# Interface mutations in a nanobody designed against rabbit 15 kDa protein A

The starting design was a nanobody (VHH) that lay across a helix and a neighboring strand of its target, 15 kDa protein A from *Oryctolagus cuniculus*.

Target sequence: IPRRRLRYEEVVAQALQFYNEGQQGQPLFRLLEATPPPSLNSKSRIPLNFRIKETVCIFTLDRQPGNCAFREGGEERICRGAFVRRRWVRALTLRCDRDQRRQPEFPRVTRPAGPTA

Starting nanobody: QLQLQESGPGLVKPSETLSLTCTVSGGSISSRASYWGWIRQPPGKGLEWIGHINSRGLASYNPSLENRVTISVDTSKNQFSLKLSSVTAADTAVYYCARRSLRPGGKDHRGQGTLVTVSS

Predicted starting complex, target first:
């Protein structure tokens, strides 16, 4: 049976989970708003546009962060990218920037491929 | 104990596909506690992140390479791989496979690296 069509909300949830997993030791972010593309007819490439906000929790692997409240005055970020599902490959390109136009210190992960200068 | 070993051709012709495999020993590639990745260092330049893949098969790539790169996992062989298509001389580099721990206090690991030269 061919792959079923993913709903945009499911794709955003996977992207956000992937984002938080890359934020070891940093605040956990939760979804504020997801903006579907005007025409979502492709099964292989789904543009992403969504907003996230800092919670009171720090990300850890071993429990579910769903009960983490938003932090009052917490940082908001705008995430853009794409989710690609071709053949047997699933790939995510995602950049989340501060609302204040602050560039991220590194591309998405806190480890060796990125500079720390 | 966790060890990563790169393997693959050291010489690739322009326009062809660079293909490398990383064999993981002393740990399981299916661990939810790890991301598995590739980085490279061109001669005279700094390290460049290529991408990584999680245990569920979701990959994330450097935007500058995303249209040419594929990272995959073969859990039956405890391996993950890199394919970089349409290579040019600019893709000549030492390529490293790597493991990033998602656990607090966990250690990151990197292979010894393998030189891949793109030449006619």
């Amino acid at each position: 049976i061919p792959r079923r069509r993913l709903r945009y909300e499911e794709v955003v949830a996977q992207a956000l989970q992937f984002y938080n997993e890359g934020q070891q030791g940093q605040p956990l972010f939760r979804l504020l708003e997801a903006t579907p593309p005007p025409s979502l007819n492709s099964k292989s490439r789904i543009p992403l546009n969504f907003r996230i906000k800092e919670t009171v929790c720090i990300f850890t692997l071993d429990r579910q962060p769903g009960n983490c409240a938003f932090r009052e005055g917490g940082e908001e970020r705008i995430c853009r990218g794409a989710f690609v599902r071709r053949r047997w490959v699933r790939a995510l390109t995602l950049r989340c920037d501060r609302d204040q136009r602050r560039q991220p210190e590194f591309p998405r992960v806190t480890r060796p491929a990125g500079p720390t200068a | 104990q966790l060890q990563l070993q790169e393997s693959g051709p050291g010489l690739v012709k322009p326009s062809e596909t660079l293909s490398l495999t990383c064999t993981v020993s002393g740990g399981s590639i299916s661990s939810r506690a790890s991301y598995w990745g590739w980085i490279r260092q061109p001669p005279g330049k700094g390290l460049e992140w290529i991408g990584h893949i999680n245990s569920r098969g979701l990959a994330s790539y450097n935007p500058s390479l995303e249209n040419r790169v594929t990272i995959s996992v073969d859990t039956s062989k405890n391996q993950f791989s890199l394919k970089l298509s349409s290579v040019t001389a600019a893709d000549t580099a030492v390529y490293y496979c790597a493991r990033r721990s998602l656990r607090p206090g966990g250690k990151d690991h990197r292979g010894q690296g393998t030189l891949v030269t793109v030449s006619s």

Residues are numbered sequentially along each chain, not by an antibody scheme. CDR1 and CDR2 gathered around F18 and E21 of the target helix, while the CDR2 backbone paired with the target strand at R90 and L92. CDR3 reached target loop residues Q24 and L61. All structures were predicted, and all changes in binding were computed from them rather than measured. Each mutant was made from, and compared with, the working design, the highest-ranked sequence at that point.

## Y35H/S60N

Binder Y35 (CDR1) hydrogen-bonded to target E21 and the F18 backbone, and S60 (CDR2) to the target L92 backbone. The mutant ranked higher and became the working design. H35 kept the E21 bond, N60 lay against target F18 and L92, and binder Y61 gained a backbone bond to L92. Longer strand pairing may have helped, though neither mutation was isolated.

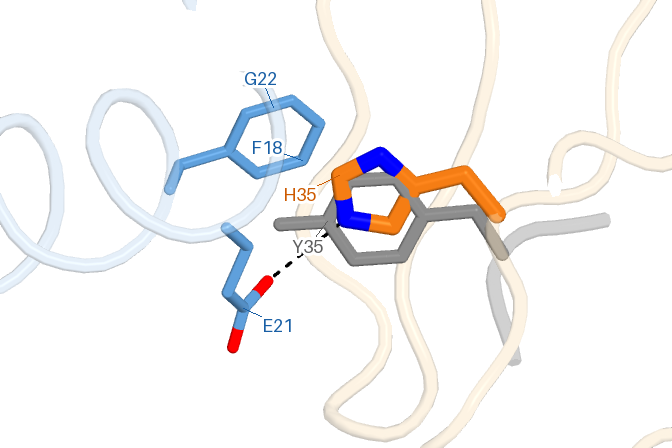
Y35H beside target F18, E21 and G22, with the old side chain gray, the new one orange and target residues blue. Each close-up shows one of several predicted models, with close polar atoms joined by dashes; the discussion ignores those that don't recur across predictions.

## N54R/N60L

Both CDR2 asparagines touched target F18, and N60 also met target L92. Predicted affinity rose slightly, and both mutations were kept. R54 formed a salt bridge with target E21, while L60 added contacts with target T93 and L94. Charge pairing, nonpolar packing or both could account for the small gain.

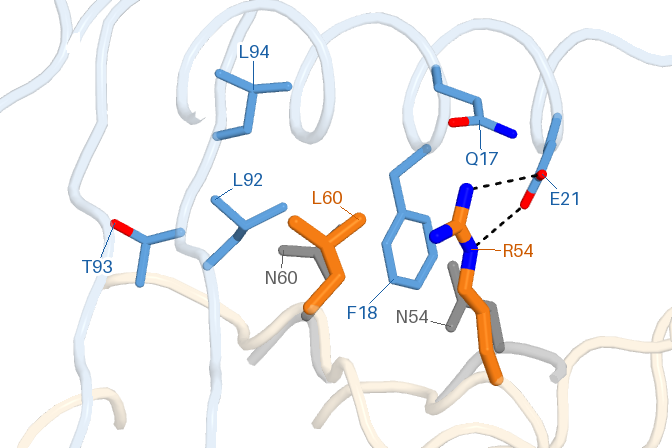
N54R/N60L with target F18, E21 and L92 to L94.

## R54K/R100Y

Binder R54 paired with target E21, and R100 (CDR3) hydrogen-bonded to the target G22 backbone. The mutant ranked far lower. K54 preserved the salt bridge, but Y100 found no stable contact and the nanobody shifted. This pointed toward position 100 without excluding a cost from the lysine.

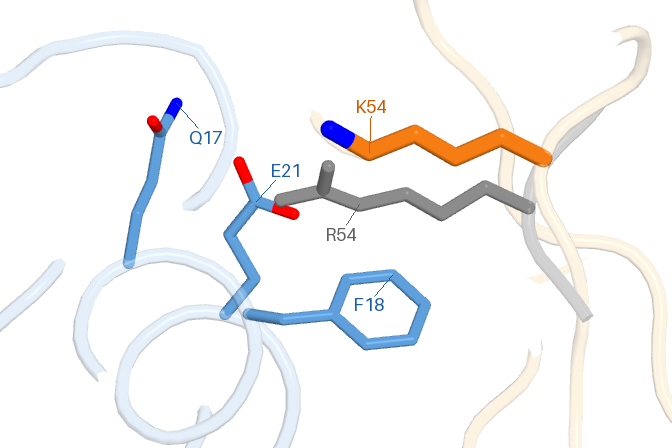
R54K with target Q17, F18 and E21.

## L102S

L102 in CDR3 rested against target E21 and L61. Serine was computed to be strongly unfavorable. The complex could not be modelled reliably, perhaps because a small polar side chain cannot replace leucine's nonpolar bulk.

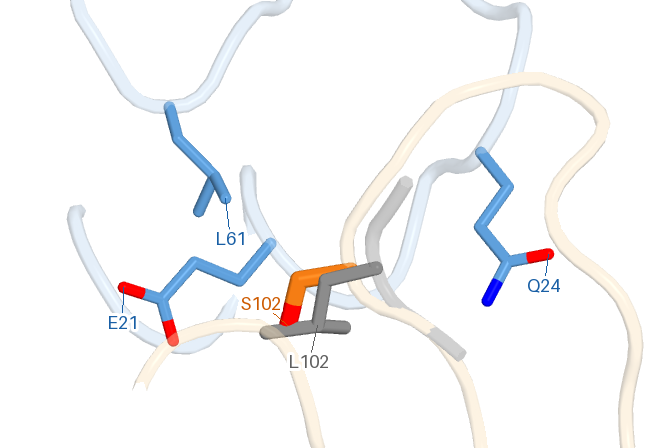
L102S near target E21, Q24 and L61.

## R100K

Binder R100 donated a hydrogen bond to the target G22 backbone. With lysine, predicted affinity was essentially unchanged, and the working design kept arginine. K100 only grazed G22, suggesting that this particular bond was dispensable.

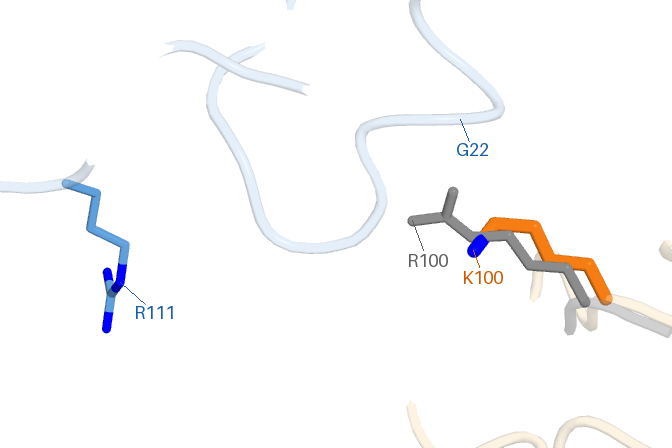
R100K near target G22 and R111.

## H35R/R54I

Binder H35 and R54 both engaged target F18 and E21. Predicted affinity fell sharply, and no dependable binding mode emerged. An arginine at 35 apparently could not stand in for the one at 54, although either mutation might have caused the loss.

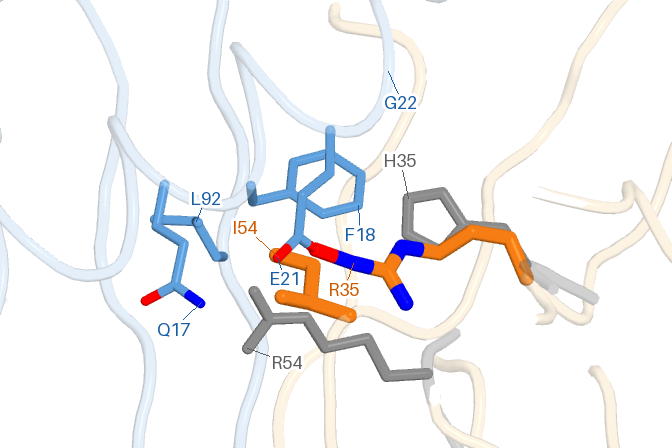
H35R/R54I with target Q17, F18, E21 and L92.

## R54L

Binder R54 lay against target F18 while pairing with target E21. The leucine mutant ranked far lower and could not be placed with confidence. Leucine offers the glutamate neither a charge nor a hydrogen bond, which probably made it a poor neighbor.

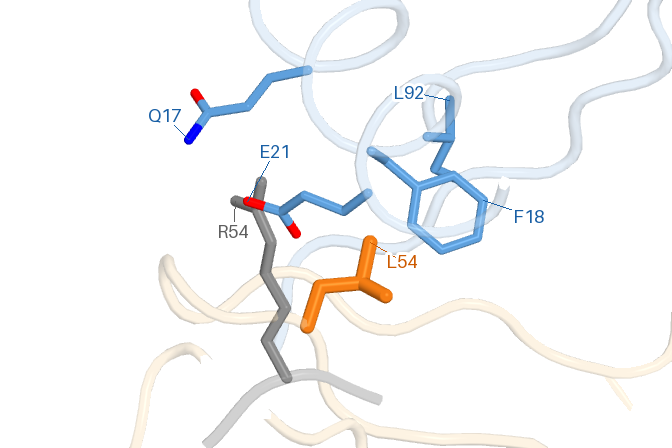
R54L with target Q17, F18, E21 and L92.

## H35K

Binder H35 touched target F18 and hydrogen-bonded to target E21. Lysine was computed to be highly unfavorable, leaving the pose uncertain. Despite the nearby glutamate, a full charge may be costly to bury beside F18, consistent with the H35R-containing mutant.

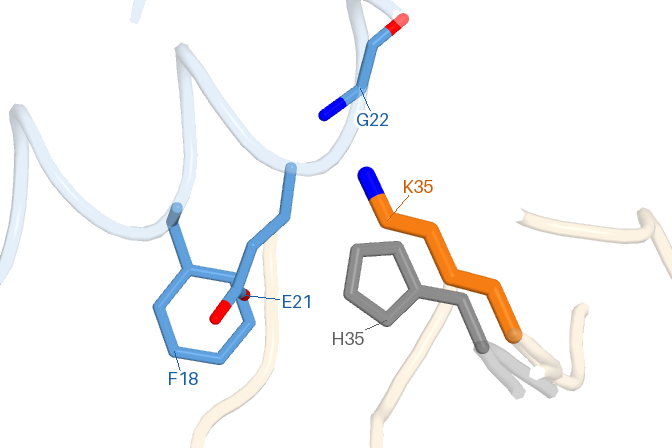
H35K with target F18, E21 and G22.

## H35Y/R54N

These mutations restored the starting residues where binder H35 and R54 contacted target F18 and E21. The mutant ranked lower. Y35 still hydrogen-bonded to E21, but N54 could not form the salt bridge, a plausible source of at least part of the loss.

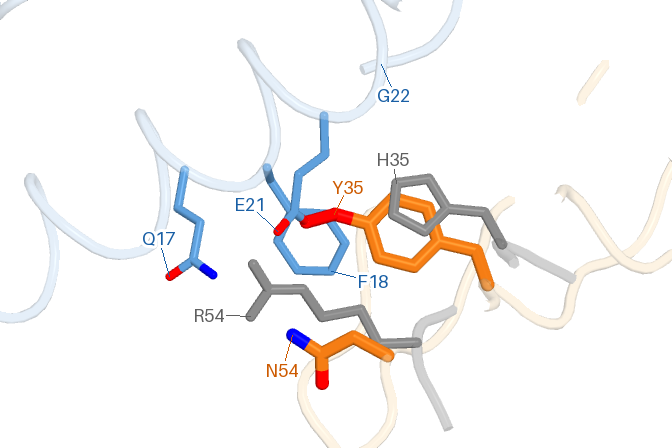
H35Y/R54N with target Q17, F18, E21 and G22.

## R32I/L58D

R32 (CDR1) only brushed target L61, whereas L58 (CDR2) nestled among target F18, R90, A91 and L92. Predicted affinity fell steeply, and the model gave no trustworthy complex. Placing a carboxylate in a largely nonpolar site was the likelier cause, but it was not tested alone.

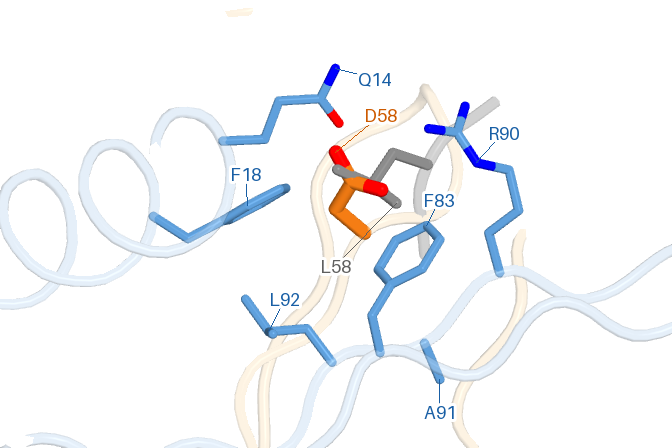
L58D among target F18, F83, R90, A91 and L92.

## A59L/Y61W

Binder A59 and Y61 made CDR2's backbone bonds to the target strand, and both touched target A91. The mutant ranked far lower, with no well-defined pose. Extra bulk at either position may have held the paired backbones apart.

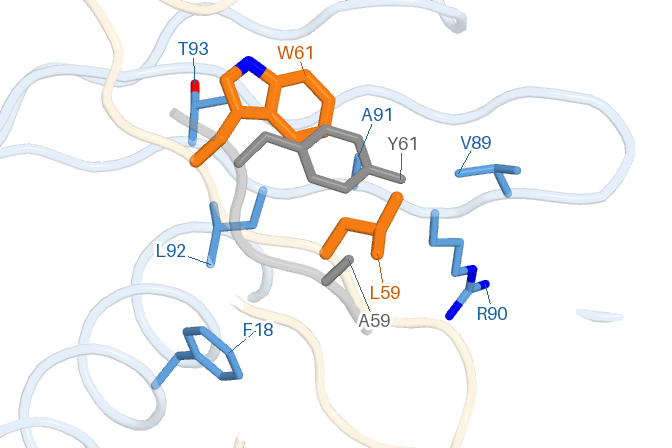
A59L/Y61W with target F18 and V89 to T93.

## L102Q

Binder L102 contacted target E21 and L61. Glutamine was computed to be very unfavorable, and the mutant's placement was unresolved. Because glutamine is close to leucine in size, this result and L102S together suggested a need for nonpolar character.

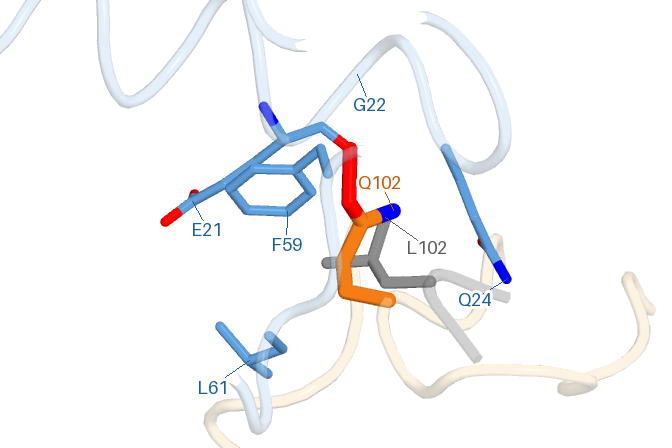
L102Q near target E21, Q24, F59 and L61.

## L58Y/P104L

Binder L58 sat between target F18 and the target strand, while P104 (CDR3) lightly touched target Q24. Predicted affinity fell by a wide margin, and no reliable contacts could be assigned. Burying the tyrosine hydroxyl or losing proline's restraint on the loop could each have been responsible.

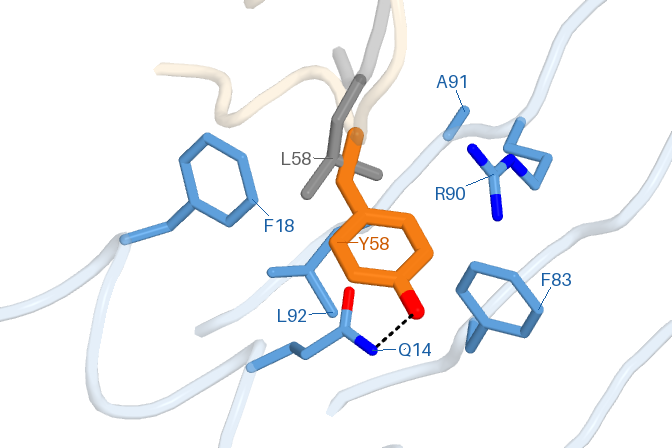
L58Y among target Q14, F18, F83, R90 and L92.

## A33L/L60W

A33 (CDR1) skimmed target L61, and binder L60 lay against target F18 and L92 to L94. The mutant ranked far lower. L33 remained peripheral, while W60 additionally reached target Y19, F106 and P107. However, binder L58 lost target L92 and binder L102 lost target E21, so the large ring may have disturbed more useful packing.

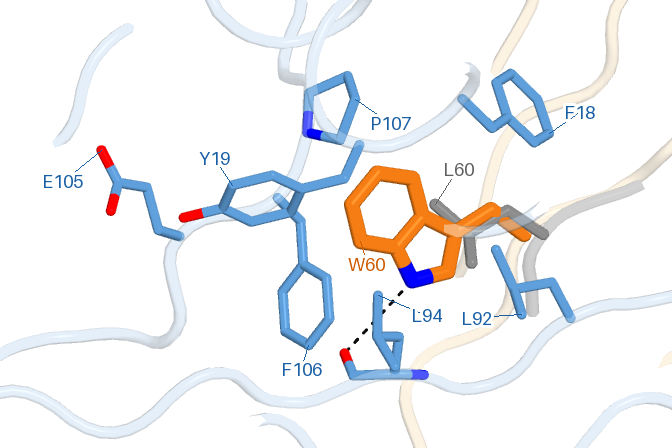
L60W with target F18, Y19, L92, L94, F106 and P107.

## R32L

Binder R32 made only marginal contact with target L61. The mutant ranked about the same and was not retained. L32 had no consistent partner and, although contacts changed elsewhere, the position appeared to contribute little.

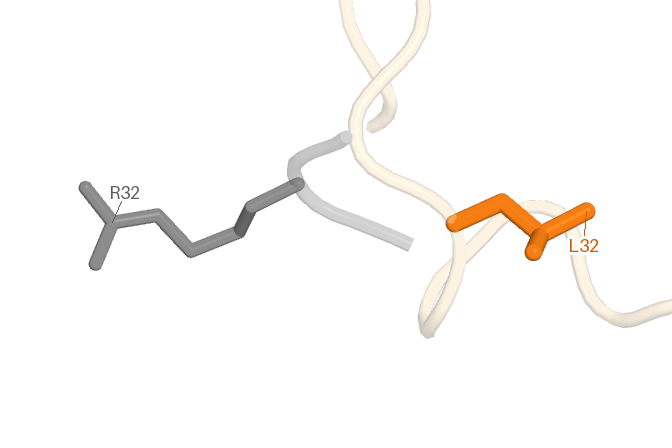
R32L, with the old binder laid onto the new pose and no target residue close enough to draw.

## R100L

Binder R100 reached the backbone of target G22. With leucine, predicted affinity fell sharply and the binding mode became uncertain. Given the tolerance of lysine and the low rank of the R100Y-containing mutant, a flexible, positively charged side chain seemed to matter here.

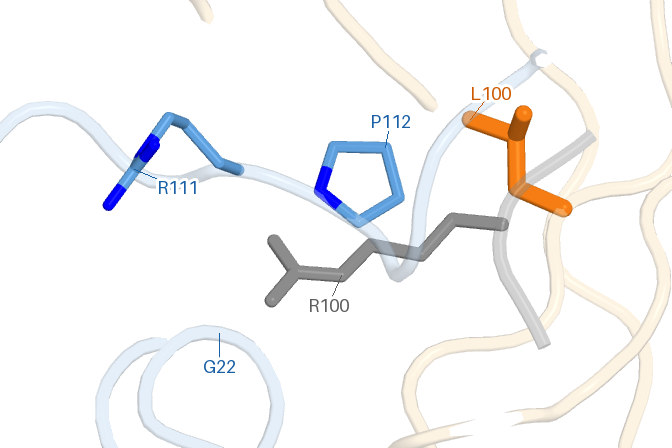
R100L near target G22, R111 and P112.

## R103T

R103 in CDR3 was in faint contact with target Q24. Threonine was computed to be roughly neutral and was not carried forward. T103 bonded to Q24 through its own backbone, suggesting little dependence on the side chain.

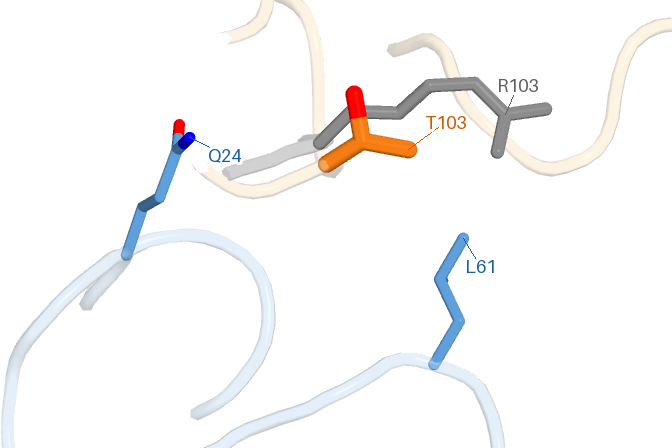
R103T near target Q24 and L61.

## H35L

Binder H35 lay against target F18 and E21 and hydrogen-bonded to the latter. Predicted affinity rose, and leucine entered the working design. L35 touched E21 without a hydrogen bond. Elsewhere, binder L58 lost target F18 and A91 but gained target L6, and framework E66 reached target V84 and R86. Local contacts did not explain the gain, though a modestly sized, uncharged residue may have let the interface settle differently.

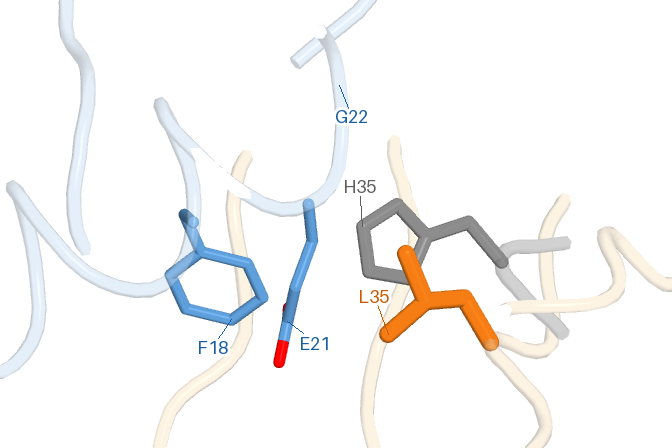
H35L with target F18, E21 and G22.

## L58W

Binder L58 now touched target L6, Q14, F83, R90 and L92. Tryptophan was computed to be favorable and was kept. W58 held those contacts and added target V11 and F18. Binder G57 gained a backbone bond to target R90, and binder R54 a hydrogen bond to target Q14. The indole probably filled the space between helix and strand more fully, making size alone an unlikely explanation for the L58Y/P104L result, although that mutant still carried H35.

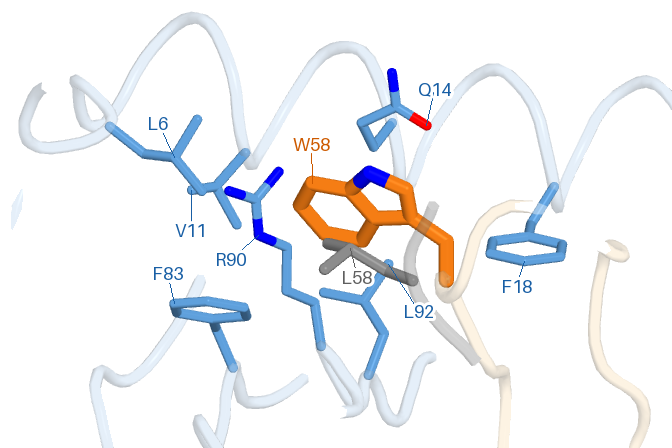
L58W among target L6, V11, Q14, F18, F83, R90 and L92.

## Y35L/N54R/L58W/S60L

The best design overall differed from the starting nanobody by these four mutations. It ranked far higher than the start, and its interface was predicted with confidence.

Final nanobody: QLQLQESGPGLVKPSETLSLTCTVSGGSISSRASLWGWIRQPPGKGLEWIGHIRSRGWALYNPSLENRVTISVDTSKNQFSLKLSSVTAADTAVYYCARRSLRPGGKDHRGQGTLVTVSS

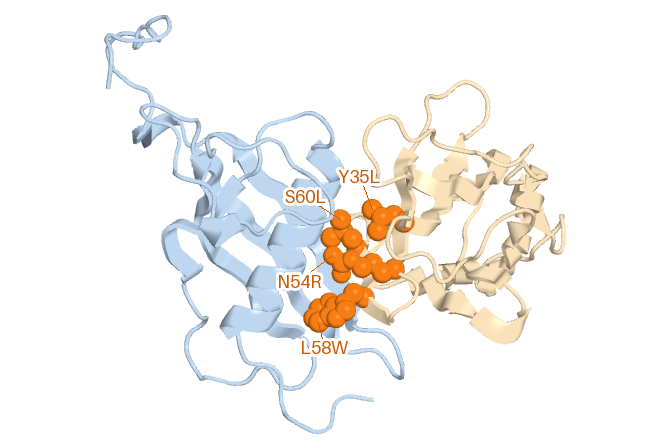
The final complex, with the target pale blue, the binder pale orange and side chains that differ from the start as orange spheres.

Against this target, the predictions favored an interface carried mainly by CDR2. Its preferred side chains were a large hydrophobic ring (tryptophan) at 58 between the target helix and strand, leucine at 60 against target F18 and L92, and arginine at 54 opposite target E21. Binder G57, A59 and Y61 supplied backbone pairing with target R90 and L92. Outside CDR2, the predictions favored leucine at binder positions 35 and 102 and a positive charge at 100, while 32 and 103 each tolerated the single substitution tested alone.

The clearest choices to avoid in the binder were lysine at 35, leucine at 54 or 100, and polar residues at 102. On the weaker evidence of double mutants, the predictions also disfavored a negative charge at 58 and added bulk at 59 to 61.